Editing a nanobody against a MerR family transcriptional regulator

The target is a MerR family transcriptional regulator from Bacillaceae: MYTVHEVAKLAHTTVKTLHHYHKIGLLIPEQTTEASYRLYGKKDLERLQQSLFYKELDFPLKEIKKLLDREIDREDTLIQQKYLLEQKVERFKELIKTINSSIKNAKEGVDLDIKTMFKGFETEDEWQEALKDQNEHLKKQ

The starting nanobody, numbered sequentially along its chain like the target, is: QVQLVESGGGLVQAGGSLRLSCAASGFTFSIFIMYWYRQAPGKEREWVAAIGLSGRSTEYADSVKGRFTISRDNAKNTVYLQMNSLKPEDTAVYYCYVINRGGYWGQGTQVTVSA

The two are predicted to dock like this:
């Protein structure tokens, strides 16, 4: 069992954040002592970890709570979170390519390619469709 | 674009059965958890069932446990809800649902259970 201070240190967050998660029902400690101290178990740490992964994916806290309240299999949830994080990595790689092209234009006067100037800023739906097509192409190779 | 299309609803007598289908497109179906919800007239939309990626892990609302079975066919991008021993209380619009960087709902299929 872990105290709220130990959990805050382990998860690189604050006691205030963990109290907020308790208040909104996102992370409810396994036990509360007679003195009202919060004690967190292994299942609470697993739920906190998955909450933090969804936060990195820019999910609102209310949506995270809904997803985790209906979690049926931790492995499946982690696989889904991994896939979504991998998509986010690919988007950042495209943004870096776009920035590099703009740096070259700014530094060397190479002509600006307006058709690719905004590559990487596609909407989430557009990004998911583009990544799906790329993944299907790679499978055929 | 994510699309979910439910079918298989209808009118059935209490004690009867229906099988709902939800055809999915616009995302990689096999790596997403799929859900069924329902909404009765004048009530909030409520969760009914969920199914994991391979179809082995399932969970159900207490009100439907033992009567409803969720399943999926990843080759057909389809999730199913087999509804047995139907009760008038099961009368609702049934929706399939997926979370893919945002919540996506189907248009729903009406299930009506007569006494």
């Amino acid at each position: 069992m872990y105290t709220v201070h130990e959990v805050a240190k382990l998860a690189h967050t604050t006691v205030k954040t963990l109290h907020h998660y308790h208040k909104i029902g996102l992370l409810i400690p396994e036990q509360t002592t007679e003195a009202s101290y919060r004690l967190y178990g292994k299942k609470d740490l697993e739920r906190l970890q998955q909450s933090l992964f969804y936060k990195e994916l820019d999910f609102p806290l209310k949506e995270i709570k809904k997803l985790l309240d209906r979690e049926i299999d931790r492995e499946d949830t982690l696989i889904q979170q991994k896939y979504l994080l991998e998509q986010k990595v690919e988007r950042f790689k495209e943004l870096i390519k776009t920035i590099n092209s703009s740096i070259k234009n700014a530094k060397e006067g190479v002509d600006l390619d307006i058709k690719t100037m905004f590559k990487g800023f596609e909407t989430e739906d557009e990004w998911q469709e583009a990544l799906k097509d790329q993944n299907e192409h790679l499978k055929k190779q | 674009q994510v699309q979910l299309v439910e079918s298989g609803g209808g009118l059935v007598q209490a004690g009867g059965s229906l099988r709902l289908s939800c055809a999915a497109s616009g995302f990689t179906f096999s790596i997403f958890i799929m859900y069924w919800y329902r909404q009765a007239p004048g009530k909030e939309r409520e969760w009914v069932a969920a199914i994991g990626l391979s179809g082995r892990s399932t969970e159900y609302a207490d009100s439907v446990k033992g009567r409803f079975t969720i399943s999926r066919d990843n080759a057909k991008n389809t999730v199913y809800l087999q509804m047995n021993s139907l009760k008038p209380e099961d009368t609702a619009v049934y929706y399939c649902y997926v979370i893919n960087r945002g919540g996506y709902w189907g248009q729903g299929t009406q299930v009506t259970v007569s006494a």

All structures and binding effects here are computed rather than measured.

What is the expected affinity change for Glu59→Asp, where the binder's CDR2 glutamate rests against target Ile72? An increase. Asp59 lies against target Glu71 and hydrogen-bonds to its backbone, while binder Ile33 gains contact with target Ile72 and binder Ser57 bonds to the backbone of target Asp73. The shorter side chain probably lets CDR2 fit this target loop more closely. This design becomes the baseline, the best so far, on which new edits are made and judged.

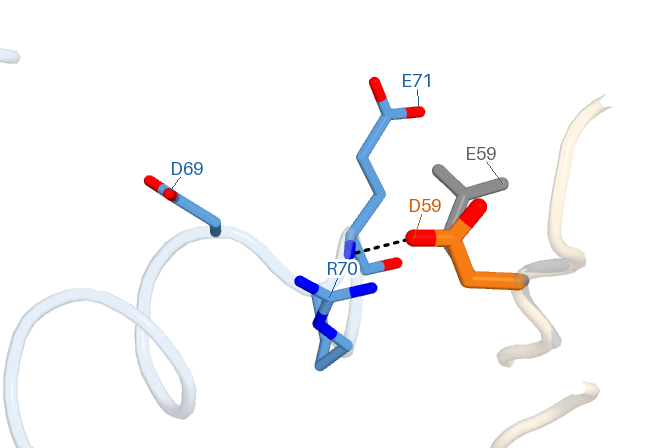
Glu59→Asp near target Asp69, Arg70 and Glu71, with the old binder laid onto the new pose, the old side chain gray, the new one orange and target residues blue. Here and below, any dashes link polar atoms that lie close in one sampled model; the text follows the consensus of the predictions, so the two can differ.

Give me a call on Ser57→Arg, at a CDR2 serine bonded to the backbone of target Glu71 and Asp73: keep, cut, or indifferent? Cut; predicted binding worsens. Arg57 forms a salt bridge with target Asp73, but the binder shifts, and the serine's hydrogen bonds disappear along with Asp59's hold on target Glu71. A charge pair seems a poor trade for a close fit to the backbone.

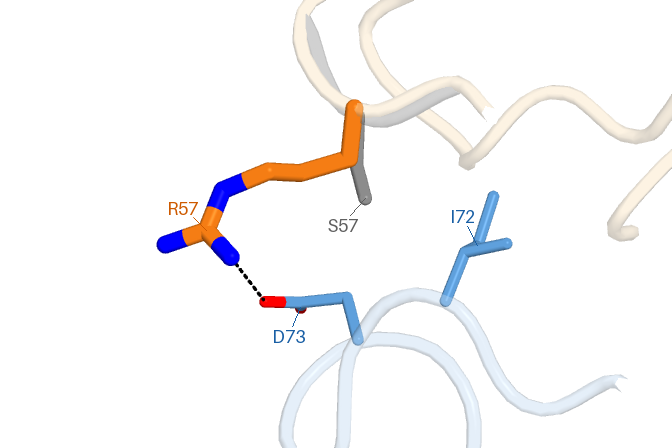
Ser57→Arg near target Ile72 and Asp73.

Could you check whether Leu53→Tyr makes a better binder, given that this CDR2 leucine sits against target Asp76 and Ile79? No, it is predicted to be a poorer one, so leucine stays. Tyr53 keeps those neighbours and hydrogen-bonds to target Glu75, but the backbone bond from position 53 to target Asp76 is lost. The larger ring may hold the loop out of position.

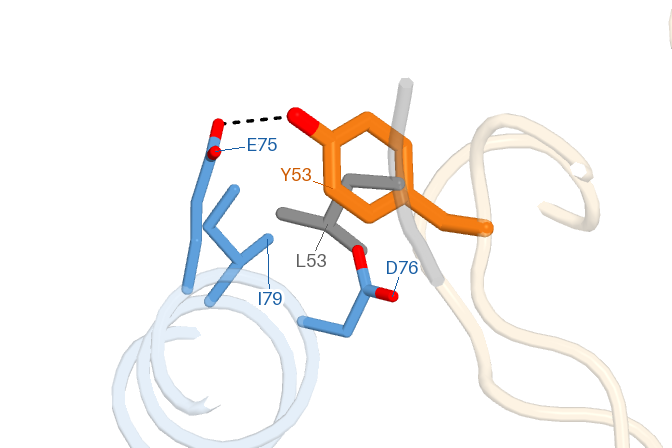
Leu53→Tyr near target Glu75, Asp76 and Ile79.

Does Ala50→Gly, removing a CDR2 methyl group that touches target Ile72, leave binding better or worse? Neither; modelled binding looks about equal, and alanine stays. Gly50 only grazes that isoleucine, and the binder shifts, losing hydrogen bonds from Ser57 and Asp59. Binder Ile33 trades target Ile72 for Asp76, though the contacts do not clearly explain why the losses cost so little.

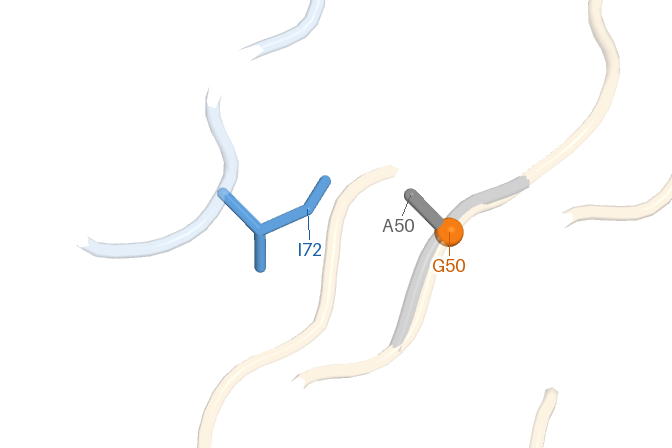
Ala50→Gly near target Ile72.

In short, what is the expected effect of Phe32→Val, replacing a CDR1 ring that lies against target Gln80 and Tyr83? Essentially none, so the baseline stands. Val32 retains the tyrosine contact, and binder Tyr35 now meets target Leu67. A large ring appears unnecessary at position 32.

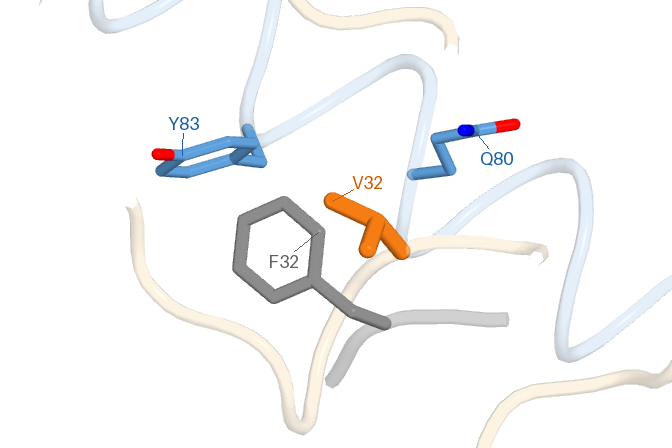
Phe32→Val near target Gln80 and Tyr83.

How does affinity respond to Leu53→Phe + Asn100→Gln, where the leucine contacts target Asp76 and Ile79 and the CDR3 asparagine skims target Tyr83 and Leu84? Predicted affinity decreases sharply, and both edits are dropped. The variant cannot be placed reliably on the target, so its contacts are unknown. The tyrosine result makes the ring at 53 a suspect, but this round does not separate the edits.

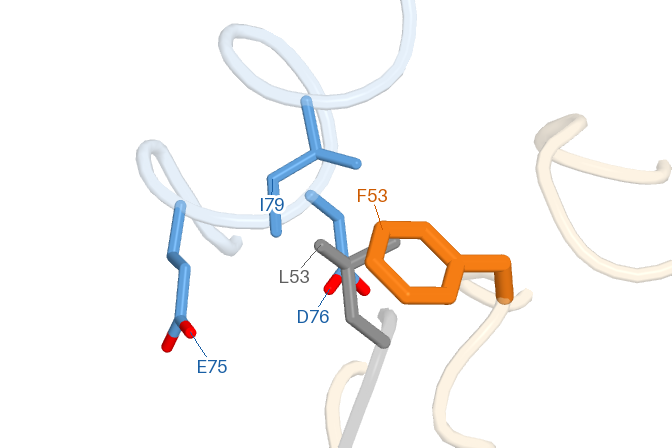
Leu53→Phe near target Glu75, Asp76 and Ile79.

What affinity change is expected from Ser54→Gly + Arg101→Ser, where the CDR2 serine brushes target Asp76 and the CDR3 arginine leans on target Glu124 and Trp127? None to speak of, and neither is kept. Gly54 has no consistent partner, Ser101 only just reaches target Leu84 and Glu124, and binder Tyr35 picks up target Leu67. Neither original side chain seems essential, although opposing effects could cancel.

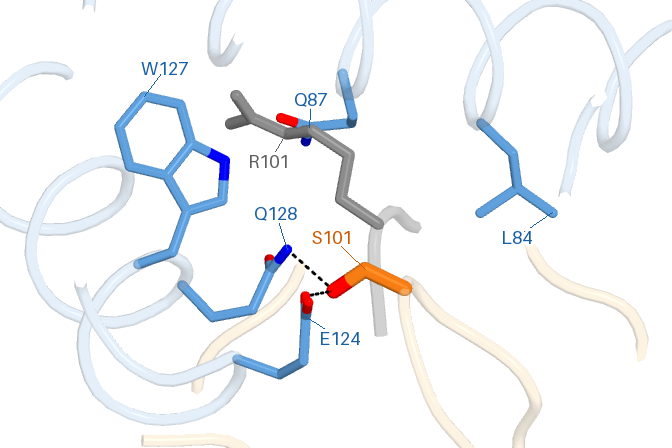
Arg101→Ser near target Leu84, Glu124 and Trp127.

What is the call on Ile51→Phe, at a CDR2 residue in marginal contact with target Ile72? Cut; computed binding is far worse. No dependable arrangement of the complex emerges. This position usually points into a nanobody's own core, so a bulky ring may distort the support for CDR2.

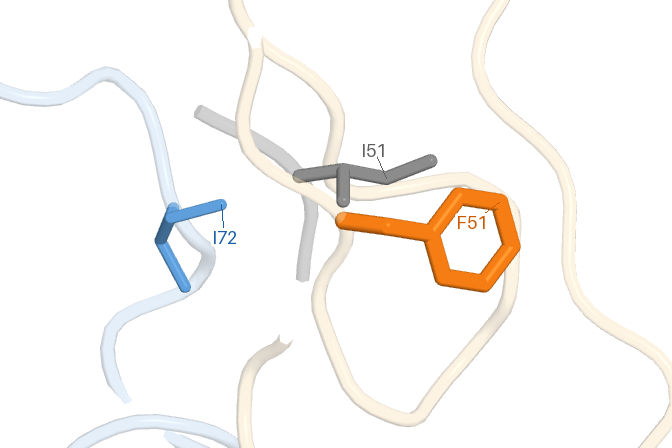
Ile51→Phe near target Ile72.

Would Tyr104→Ser, removing a CDR3 ring that rests on target Leu131, give a better binder than the baseline? No, they are predicted to be on par, and tyrosine stays. The binder repositions, leaving Ser104 in faint contact with target Asp125. The ring's contact apparently contributes little.

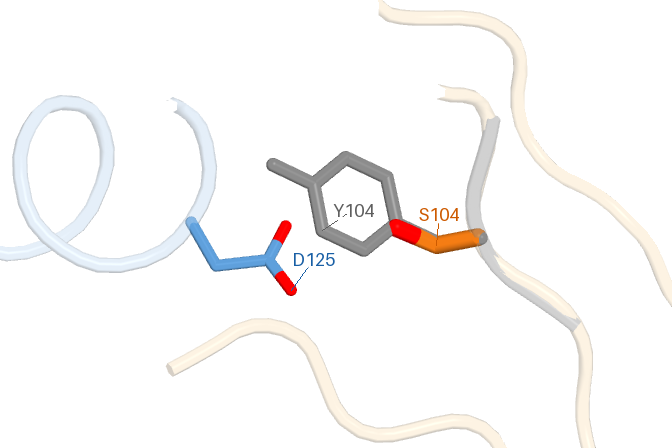
Tyr104→Ser near target Asp125.

Is binding better or worse after Ile31→His + Arg101→Asn, where the CDR1 isoleucine touches target Tyr83 and the arginine touches target Glu124 and Trp127? Better, by prediction, and both edits enter the baseline. His31 keeps the tyrosine contact and Asn101 keeps the glutamate contact. As the pose adjusts, binder Thr28 hydrogen-bonds to target Tyr83 and binder Tyr35 meets target Leu67. The gain may come from this reseating, but neither edit can be credited alone.

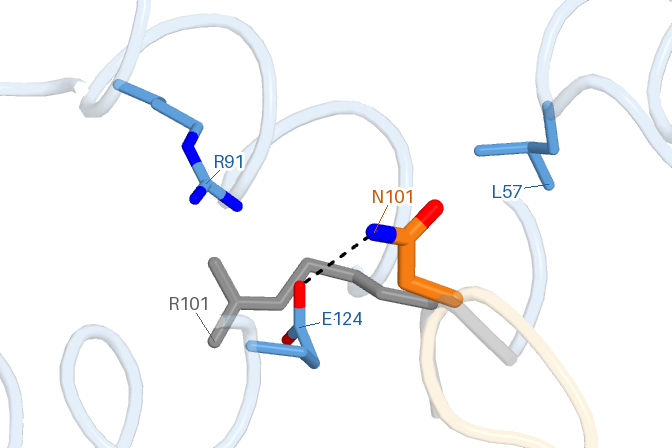
Arg101→Asn near target Leu57, Arg91 and Glu124.

Briefly, what should come of Gly52→Ala, at a CDR2 glycine lightly touching target Ile72 and Asp76? It is expected to diminish binding greatly, so glycine stays. The modelled complex is too uncertain to read for contacts. There may be no room for even a methyl group, or the loop may need a backbone shape that glycine adopts most easily.

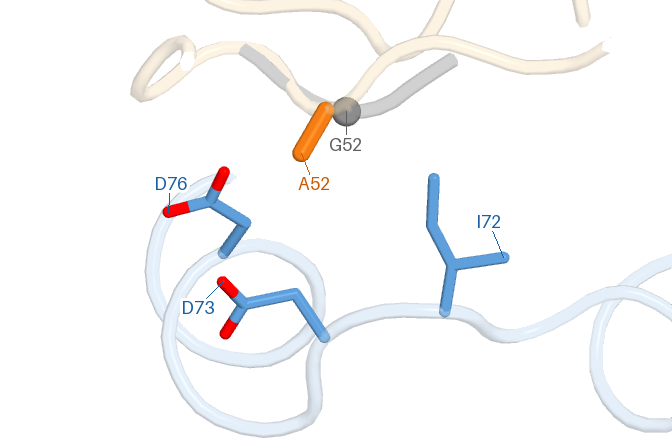
Gly52→Ala near target Ile72, Asp73 and Asp76.

How would you evaluate Leu53→Trp + Asp59→Glu, which replaces the leucine on target Asp76 and Ile79 and the aspartate bonded to target Glu71? Computed affinity falls steeply, and the pair is discarded. There is no trustworthy pose to inspect. Both edits could contribute, since glutamate was the poorer residue at 59 and every variant with a ring at 53 has fared worse.

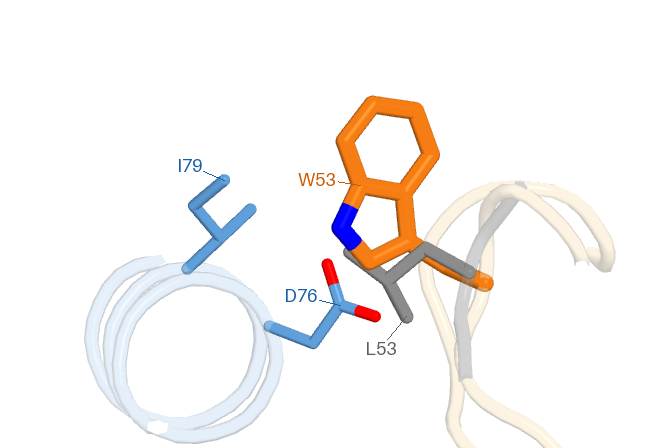
Leu53→Trp near target Asp76 and Ile79, with the variant laid onto the earlier design's pose.

What is the expected affinity change for Tyr35→Phe, at a CDR1 ring lying against target Leu67? A large increase, making this the new baseline. Phe35 contacts both Leu67 and Arg70 of the target, binder Ile33 also reaches that leucine, and binder Leu53 meets target Gln80. The backbone hydrogen bond to Gln80 passes from binder Ile33 to His31, and binder Phe32 leaves target Tyr83. Removing the hydroxyl probably spares the cost of burying a polar group and allows closer nonpolar packing.

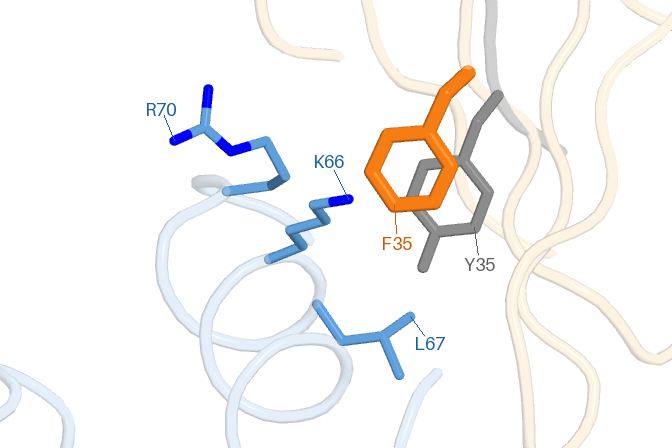
Tyr35→Phe near target Lys66, Leu67 and Arg70.

Is it keep, cut, or indifferent for Thr58→His + Gly103→Arg, where the CDR2 threonine grazes target Glu71 and Ile72 and the CDR3 glycine grazes target Glu63? Cut; predicted binding worsens greatly. His58 remains peripheral, while Arg103 makes a salt bridge with target Glu63. Several of the previous round's changes reverse, with binder Phe35 losing target Arg70 and binder Ile33 losing target Leu67. Added bulk may disturb that packing, though either edit could be responsible.

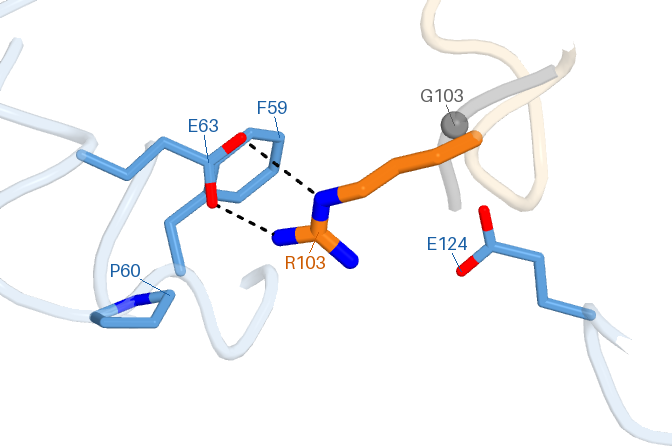
Gly103→Arg near target Phe59, Pro60, Glu63 and Glu124.

Could you check whether Asn101→Arg gives a better binder, now that the asparagine bonds to the backbone of target Leu57 and Asp58 and touches target Phe59? No, the two are modelled as on par, and asparagine stays. Arg101 keeps the Leu57 bond and Phe59 contact, loses the Asp58 bond, and adds a salt bridge to target Glu124. These exchanges seem to balance.

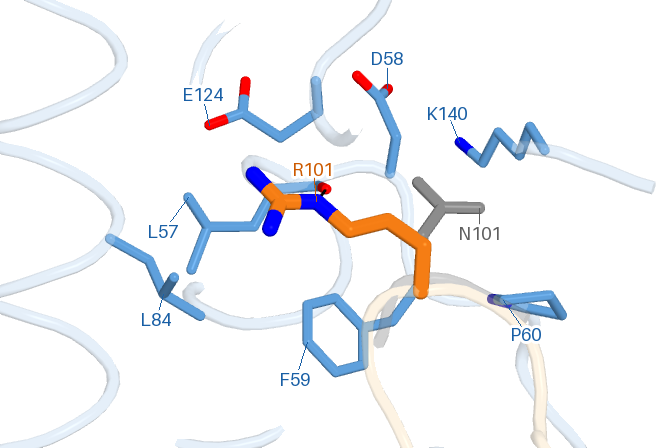
Asn101→Arg near target Leu57, Asp58, Phe59 and Glu124.

Does Ile51→Val, trimming the CDR2 residue that brushes target Ile72, leave binding better or worse? Neither; predicted binding is about equal, so isoleucine remains. Val51 makes the same glancing contact. Unlike phenylalanine, a compact branched side chain probably fits the space available.

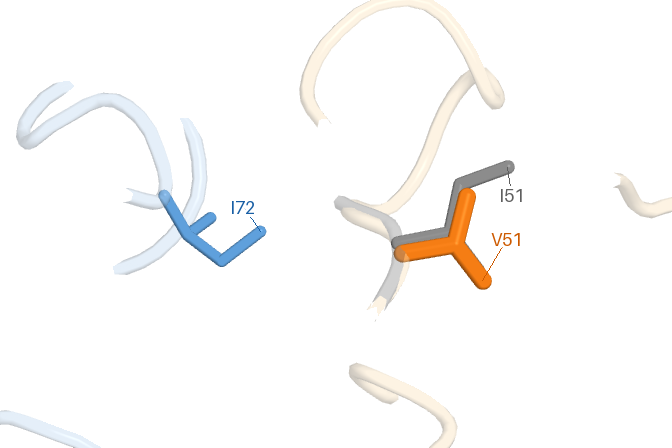
Ile51→Val near target Ile72.

What is the short answer on Thr28→Gln, where the CDR1 threonine both touches and hydrogen-bonds to target Tyr83? It is expected to have no real effect, and is not carried forward. Gln28 stays against the ring without the hydrogen bond, which suggests that this bond is dispensable.

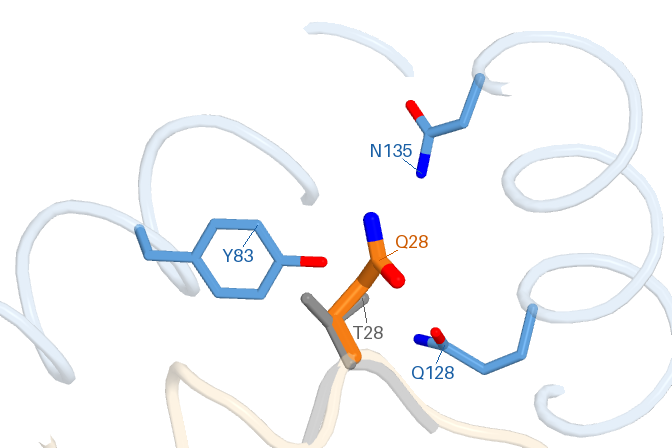
Thr28→Gln near target Tyr83, Gln128 and Asn135.

How does His31→Ile affect affinity, given that the histidine lies on target Tyr83 and bonds through its backbone to target Gln80? No discernible effect is predicted, and histidine stays. Ile31 preserves both interactions and adds target Leu84, while binder Leu53 loses target Gln80. A backbone bond can survive a change of side chain, which may explain the tolerance. Reversing either half of the earlier pair at 31 and 101 thus changes little with Phe35 present, leaving the source of that gain unresolved.

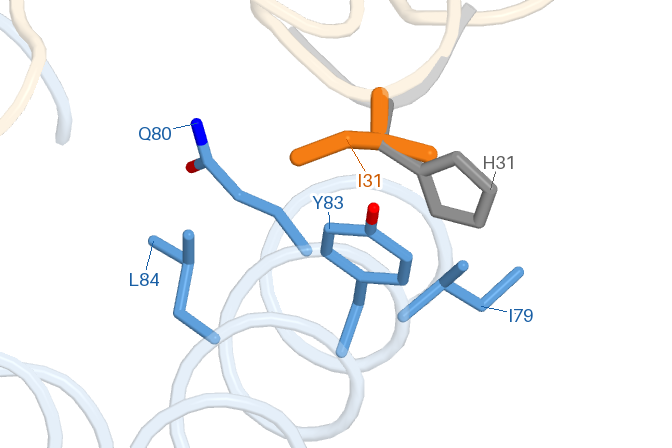
His31→Ile near target Ile79, Gln80, Tyr83 and Leu84.

Which design is best overall? The one carrying Ile31→His + Tyr35→Phe + Glu59→Asp + Arg101→Asn, which has a confidently modelled interface and is predicted to bind far better than the start: QVQLVESGGGLVQAGGSLRLSCAASGFTFSHFIMFWYRQAPGKEREWVAAIGLSGRSTDYADSVKGRFTISRDNAKNTVYLQMNSLKPEDTAVYYCYVINNGGYWGQGTQVTVSA

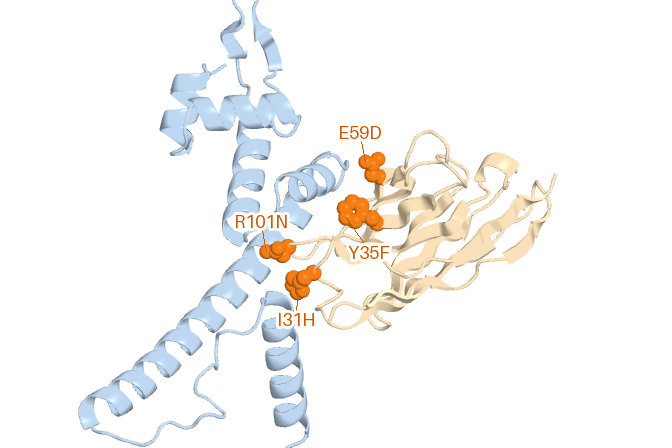
The whole final complex, with the target pale blue, the binder pale orange and the side chains that differ from the start as orange spheres.

What does this target want from a binder? The predictions favor close packing around target Leu67, Arg70 and Ile72, supplied by binder Ile33, Phe35, Trp47 and Ala50, with a ring that lacks a hydroxyl at 35. Along the target loop from Glu71 to Asp73, they favor short polar side chains that bond to the backbone, namely binder Ser57 and Asp59. CDR2 also fares best with isoleucine or valine at 51, glycine at 52, and leucine at 53 against target Asp76, Ile79 and Gln80.

In CDR3, Tyr97 bonds to target Glu63 and Lys66, and Ile99 lies among target Phe59, Glu63, Lys66 and Leu67, although neither binder position was varied. Binder positions 28, 31 and 32, near target Tyr83 and Leu84, tolerate the alternatives tried, as do 50, 54, 101 and 104.

The predictions argue against aromatic rings at binder positions 51 and 53, even a methyl group at 52, arginine at 57, and the combination of His58 and Arg103. The target offers many acidic residues, yet no variant that adds a salt bridge to one improves predicted binding, and both single edits that help make a side chain slightly smaller.